Interviewer: The target is human Alsin (ALS2), with this sequence: GYIASLHELATTERRFYSKLSDIKSQILRPLLSLENLGTTTTVQLLQEVASRFSKLCYLIGQHGASLSSFLHGVKEARSLVILKHSSLFLDSYTEYCTSITNFLVMGGFQLLAKPAIDFLNKNQELLQDLSEVNDENTQLMEILNTLFFLPIRRLHNYAKVLLKLATCFEVASPEYQKLQDSSSCYECLALHLGRK

The starting nanobody is: EVQLVESGGGVVQPGRSLRLSCAASGFTFREYTMHWVRQAPGKGLEWIGNIYFSGSTYYNPSLKSLVTISRDDSTNTLYLQMNSLRAEDTAIYYCARDSSDLMTGERHAFDSWGKGTLVTVSS

The predicted pose of the binder on its target:
Amino acid sequence: GYIASLHELATTERRFYSKLSDIKSQILRPLLSLENLGTTTTVQLLQEVASRFSKLCYLIGQHGASLSSFLHGVKEARSLVILKHSSLFLDSYTEYCTSITNFLVMGGFQLLAKPAIDFLNKNQELLQDLSEVNDENTQLMEILNTLFFLPIRRLHNYAKVLLKLATCFEVASPEYQKLQDSSSCYECLALHLGRK
Amino acid sequence: EVQLVESGGGVVQPGRSLRLSCAASGFTFREYTMHWVRQAPGKGLEWIGNIYFSGSTYYNPSLKSLVTISRDDSTNTLYLQMNSLRAEDTAIYYCARDSSDLMTGERHAFDSWGKGTLVTVSS
């Protein structure tokens, strides 16, 4: 039902937050702490990626916490509180994906200086683990691409959960229509951002 | 520059109600969880509650029946409604911007604070 679907969303959101936090703390922060990363342009683009990633990570963490708080205190509410965030989520995901796309178009990880490349190579097992790439022969650059585009995969999951929530309302109701519209927005954005 | 400015404090009689405001600027207010914290004279900081960007709230259990936190993202304003005020509610009241890292179990970390507004409950 509705409450069960919200519990699922909260649980998977916390799990996704944990993964993004691990990427930030174990990959992005150490990488950006290196003294010689590359050219000024490359460093600036990567710093923008890290900034947008951190904002997205914070938002996802607080979203999970807010769902848990809502579920703890309210039994009778079939609130559409999740819809209040739809433009915020869309904006944050778009800004992040734009930043990583800009970085990759300009050469991406291949243009990093040797200390950064060495760091990434030494951490290849961790990168593969975090990205959930199953093929042991996958190249480092493909692993990195998969890892940093995990948020697009999450957008599809949001779309699915919103449809599940919609089934808890009458088809003619405003709540049903709002949830369906929101699901379509997440799915359309995921397809648009995935074409890069 | 992040700025948080509380207002609405003053002297109020026991049993009365009071609404405090916090005007936020220098950041994207709607993206942040916000908190209210108070400090009574000679005491440590006491967390009152928070409000997530979703509008969901969570309160200190000892204050839950006495307070309501709300936000208006169109005016970048955070509110604290307090009812049935008692002398022990005399304190400086602060709004604060959340900076918690939920992976480390950190729940009440704040990276920006207002200067506070004094509420005195006395006859």

Designer: All structures and effects on binding here are computed by a model rather than measured.

Interviewer: Numbering sequentially along each chain, what does Thr33Phe in the binder's CDR1 do?

Designer: It underperforms in silico by a wide margin. Thr33 has a backbone hydrogen bond with Alsin's Tyr58 and a further hydrogen bond to its Gln62. With phenylalanine, the nanobody cannot be placed reliably, perhaps because the ring is too large to fit against that helix.

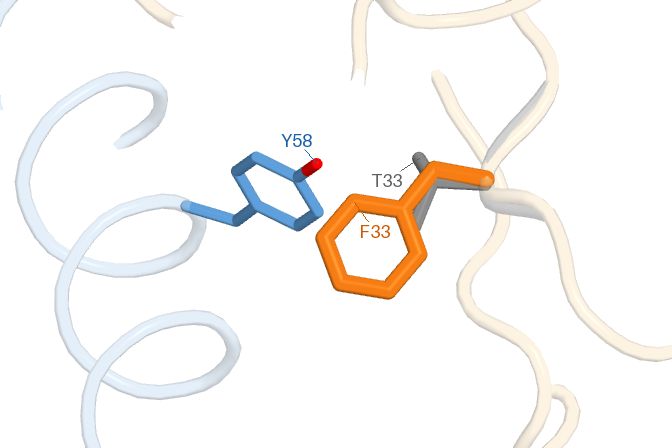
Thr33Phe near target Tyr58, with the old binder overlaid on the new pose, the old side chain gray, the new one orange and the target residue blue. Here and below, any dashes link polar atoms that lie close in one sampled model; a bond that most other predictions lack is treated as absent in the text.

Interviewer: And Thr33Val, at the same position?

Designer: This mutant is also predicted to bind far more weakly than the start, with no dependable pose. Valine is about threonine's size but has a methyl in place of the hydroxyl, so it may keep the branched bulk while offering Alsin's Gln62 no polar partner.

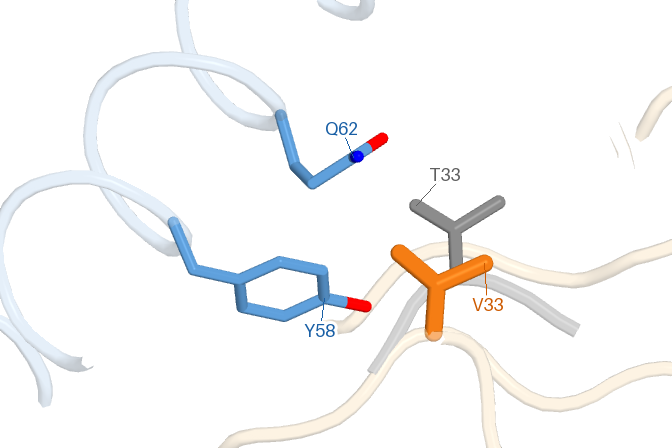
Thr33Val beside target Tyr58 and Gln62.

Interviewer: What about Tyr32Val, next door in CDR1?

Designer: It greatly underperforms the start in silico. The binder's Tyr32 rests against Alsin's Tyr58, and the valine mutant yields no trustworthy complex. A short, branched side chain may be unable to reach that ring or support the loop.

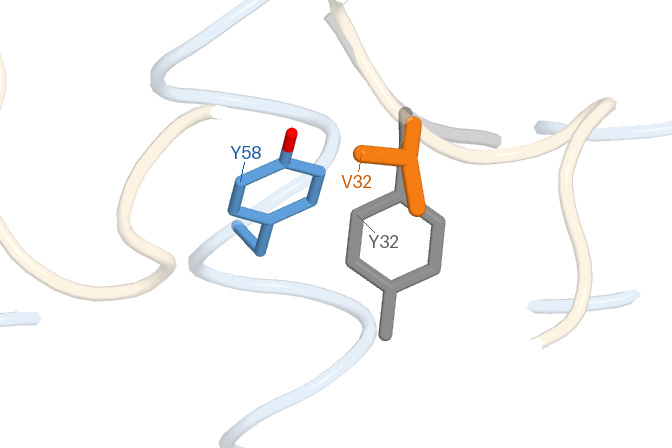
Tyr32Val with target Tyr58.

Interviewer: How does Thr33Ala fare?

Designer: It outperforms the start in silico and becomes the best design so far. Alanine keeps the backbone hydrogen bond with Alsin's Tyr58, and Alsin's Gln62 now forms backbone hydrogen bonds with binder Glu31, Ala33 and Phe53. The smaller side chain probably lets the main chain settle around that glutamine. Meanwhile, Phe53 exchanges target His63 for Val81, and binder Asp101 and Leu102 lose their hydrogen bonds to target Tyr17.

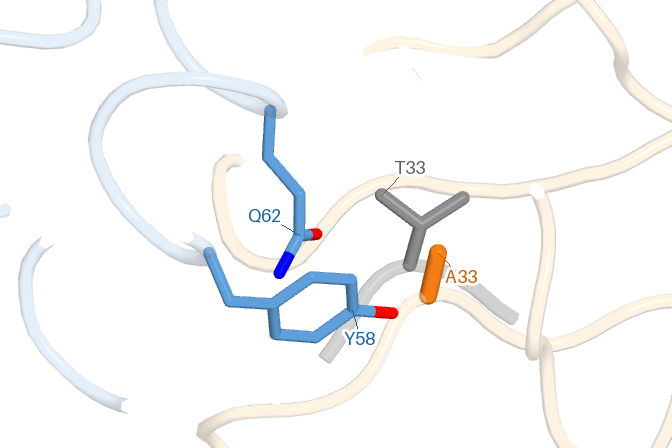
Thr33Ala beside target Tyr58 and Gln62.

Interviewer: With Ala33 carried forward, what happens with Tyr52Trp in CDR2?

Designer: Predicted binding is much weaker than for the best design so far. The binder's Tyr52 lies against Alsin's Gln62 and Ala65, where the larger indole may not fit. The mutant's placement is too uncertain to confirm that.

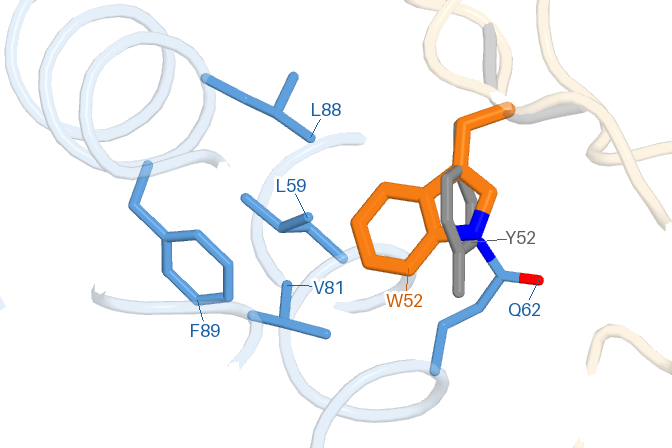
Tyr52Trp with target Leu59, Gln62, Val81, Leu88 and Phe89, the old binder overlaid on the new pose.

Interviewer: And Asp98Arg in CDR3?

Designer: That mutant underperforms severely in silico. Asp98 hydrogen-bonds to Alsin's Tyr58, and a carboxylate is a good acceptor for a tyrosine hydroxyl. Arginine is longer, oppositely charged and a donor, so it plausibly disrupts that pairing. No convincing pose emerges.

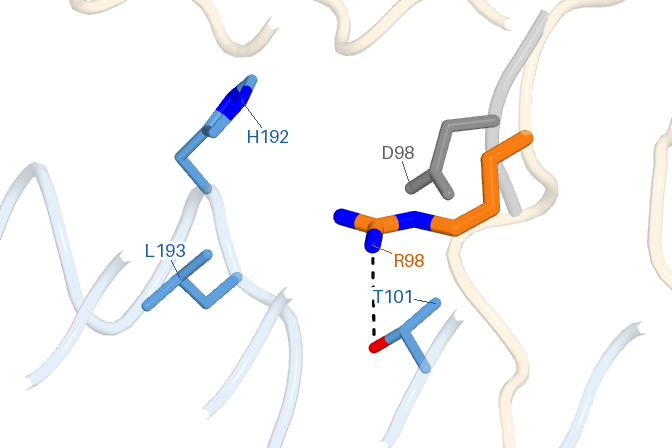
Asp98Arg with target Thr101, His192 and Leu193, the old binder overlaid on the new pose.

Interviewer: Staying in CDR3, what does Ser100Tyr do?

Designer: It is predicted to bind more tightly, making Thr33Ala/Ser100Tyr the best design so far. Serine has no consistent contact with Alsin, whereas tyrosine lies along the target's Ser54, Lys55 and Tyr58. Its broad ring seems to cover helical surface that serine cannot reach. The pose also shifts, costing binder Ala33 its backbone bond with target Gln62, and binder Leu102 its contact with target Tyr17.

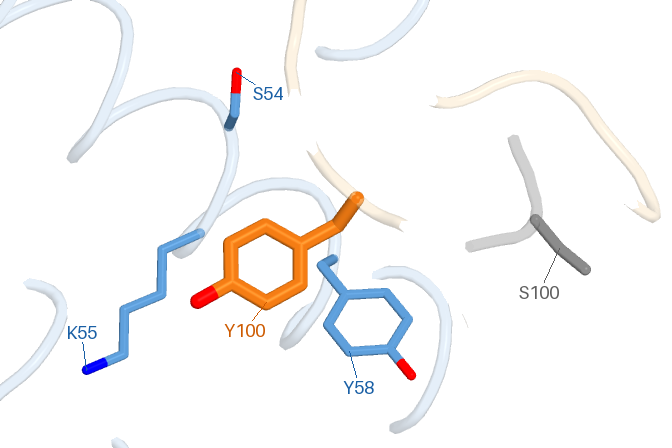
Ser100Tyr with target Ser54, Lys55 and Tyr58, the old binder overlaid on the new pose.

Interviewer: On that background, how does Arg30Leu in CDR1 compare?

Designer: It underperforms in silico, and heavily. Arg30 forms a salt bridge with Alsin's Asp91 in the starting design, but has no stable partner in the best design so far. Leucine picks up target His85, while, among other gains and losses, binder Phe53 leaves target Leu88 and binder Ser54 loses its hydrogen bond to target Ser66. The new contact may draw the loops out of position, though the contacts don't clearly explain so large a drop.

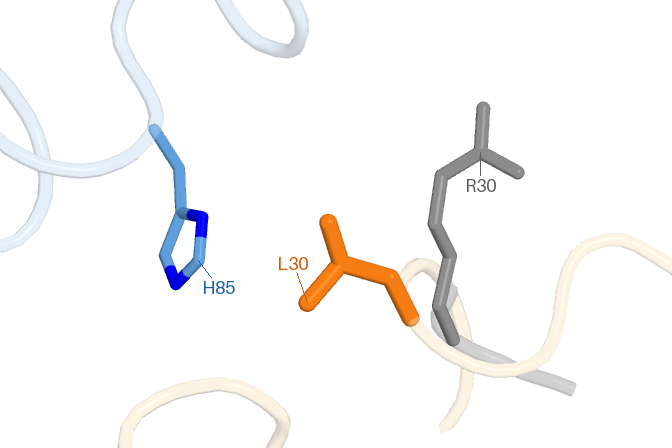
Arg30Leu beside target His85.

Interviewer: What about Met103Asp in CDR3?

Designer: The prediction is that it binds more weakly. Met103 leans on Alsin's Arg29. Aspartate keeps that contact and adds a backbone hydrogen bond, and neighboring binder residues gain hydrogen bonds with target Lys24 and Lys55. Those gains leave the result unexplained. No salt bridge with Arg29 appears, so one possibility is that the carboxylate sheds water for too little return, where a nonpolar surface would serve better.

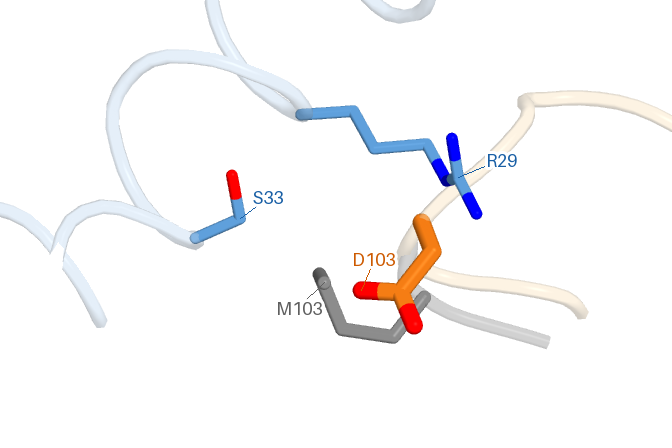
Met103Asp with target Arg29 and Ser33.

Interviewer: How does Phe53Tyr in CDR2 turn out?

Designer: It underperforms the best design so far in silico. Phe53 sits in a largely hydrophobic pocket formed by Alsin's Leu59, Gln62, Val81, His85, Leu88 and Phe89. Tyrosine keeps the backbone bond with Gln62 but no longer touches His85 or Phe89, and binder Glu31 loses target Leu88. The added hydroxyl probably stops the ring from seating fully, and new contacts elsewhere in CDR2 don't compensate.

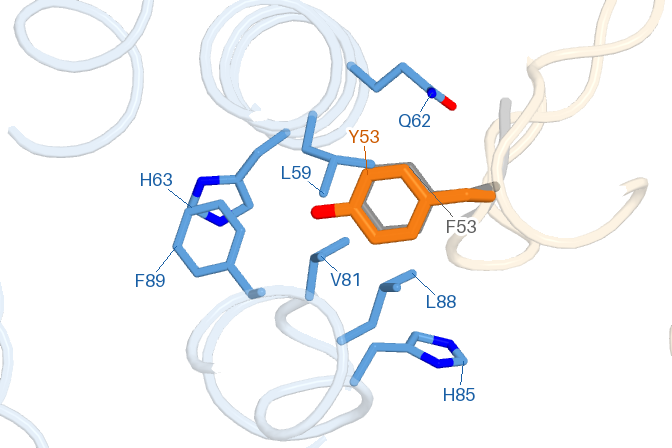
Phe53Tyr among target Leu59, Gln62, His63, Val81, His85, Leu88 and Phe89.

Interviewer: Back in CDR1, what does Ala33Gly do?

Designer: This mutant is predicted to bind far more weakly. Glycine retains the backbone bond with Alsin's Tyr58 and regains the one with Gln62, although binder Tyr100 loses target Ser54. That hardly accounts for the size of the effect. Taking all the replacements here together, I infer that alanine's methyl fills a small space and steadies the backbone, while larger groups crowd the site and glycine leaves it loose.

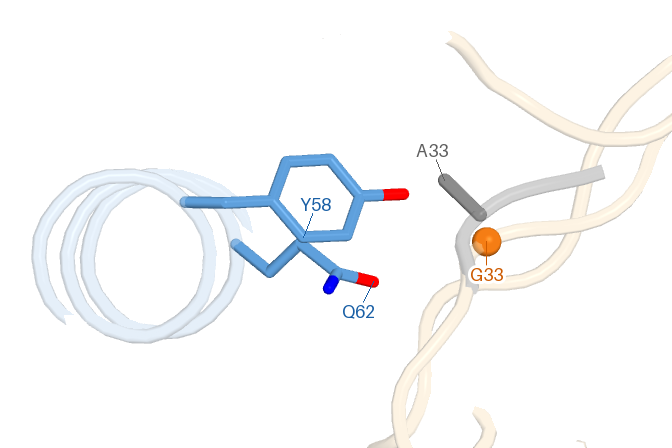
Ala33Gly beside target Tyr58 and Gln62.

Interviewer: And Met103Trp in CDR3?

Designer: It outperforms in silico and is carried into the best design so far. Where methionine touches only Alsin's Arg29, tryptophan also reaches Leu32. Binder Tyr100 and Asp101 gain backbone hydrogen bonds with target Lys24, and Ala33 recovers its bond with target Gln62. A flat indole suits both an arginine and a leucine. Since the aspartate mutant also gains bonds to Lys24 yet underperforms, the broader nonpolar contact is the likelier benefit.

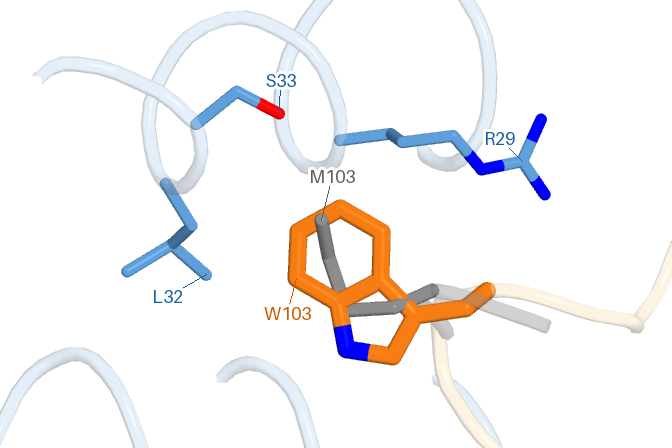
Met103Trp with target Arg29, Leu32 and Ser33.

Interviewer: With Trp103 in place, what comes of Phe53Leu in CDR2?

Designer: Much weaker binding is predicted, and the nanobody finds no reliable position. Leucine is hydrophobic, but smaller than phenylalanine and not flat, so it probably cannot span Alsin's pocket from Leu59 to Phe89. Alongside the tyrosine result, this suggests the pocket selects for shape as well as nonpolar character.

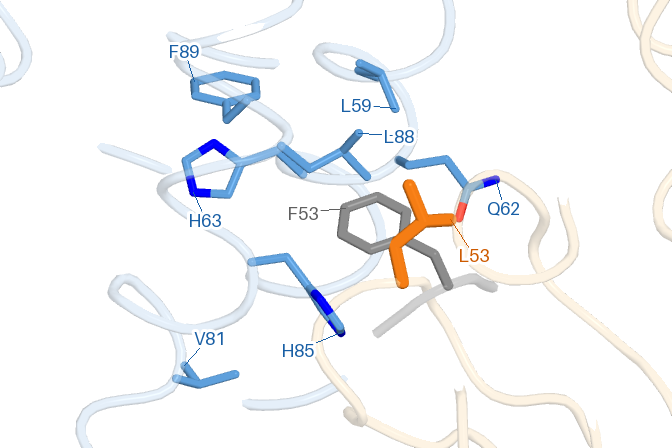
Phe53Leu among target Leu59, Gln62, His63, Val81, His85, Leu88 and Phe89.

Interviewer: What does Tyr32Leu do in CDR1?

Designer: In silico, it underperforms the best design so far. Tyr32 now only grazes Alsin's Tyr58 and Gln62, while leucine sits against that Tyr58. Hydrogen bonds appear elsewhere with target Ser66 and Ser68, and target Lys24 switches its backbone partner from binder Tyr100 to Gly105. These contacts offer no clear reason for the loss. Since valine underperforms too, the tyrosine ring may help shape the binder's own loops.

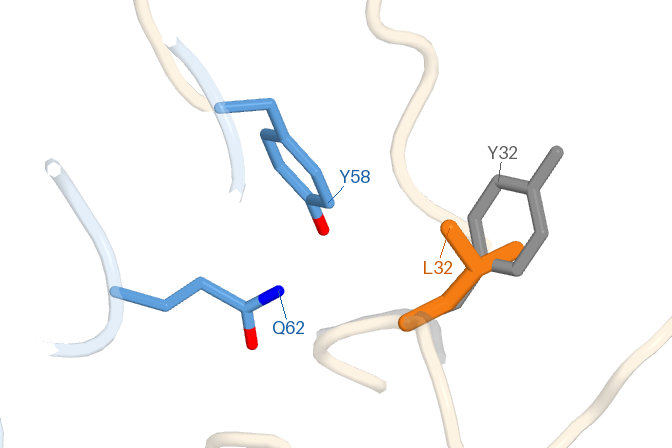
Tyr32Leu beside target Tyr58 and Gln62.

Interviewer: Which design is best overall?

Designer: Thr33Ala/Ser100Tyr/Met103Trp, which far outperforms the start in silico, though its modelled interface carries only moderate confidence. Its sequence is: EVQLVESGGGVVQPGRSLRLSCAASGFTFREYAMHWVRQAPGKGLEWIGNIYFSGSTYYNPSLKSLVTISRDDSTNTLYLQMNSLRAEDTAIYYCARDSYDLWTGERHAFDSWGKGTLVTVSS

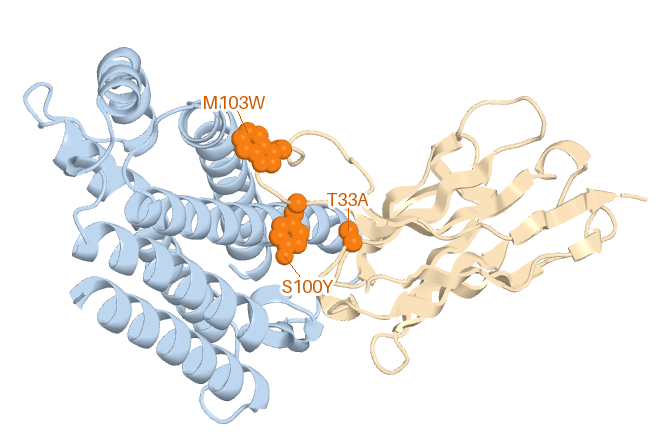
The whole final complex, with Alsin pale blue, the binder pale orange and the Thr33Ala/Ser100Tyr/Met103Trp side chains as orange spheres.

Interviewer: So what does this target want from a binder?

Designer: The predictions favor a close fit around Alsin's helical Tyr58 and Gln62. On the binder, that means alanine at 33 for backbone hydrogen bonding, aspartate at 98 to pair with the target tyrosine, and phenylalanine at 53 to fill the adjoining hydrophobic pocket. Binder Tyr52 covers target Gln62 and Ala65, and binder Glu31 forms a salt bridge with target Lys55.

In CDR3, they favor broad aromatics: tyrosine at 100 along Alsin's Ser54, Lys55 and Tyr58, and tryptophan at 103, which joins binder Leu102 against Alsin's Arg29 and Leu32.

They disfavor glycine or bulk at binder position 33, tryptophan at 52, tyrosine or leucine at 53, arginine at 98 and aspartate at 103. They also favor keeping the binder's Arg30 and Tyr32, even though those residues make little direct contact with Alsin in the final model.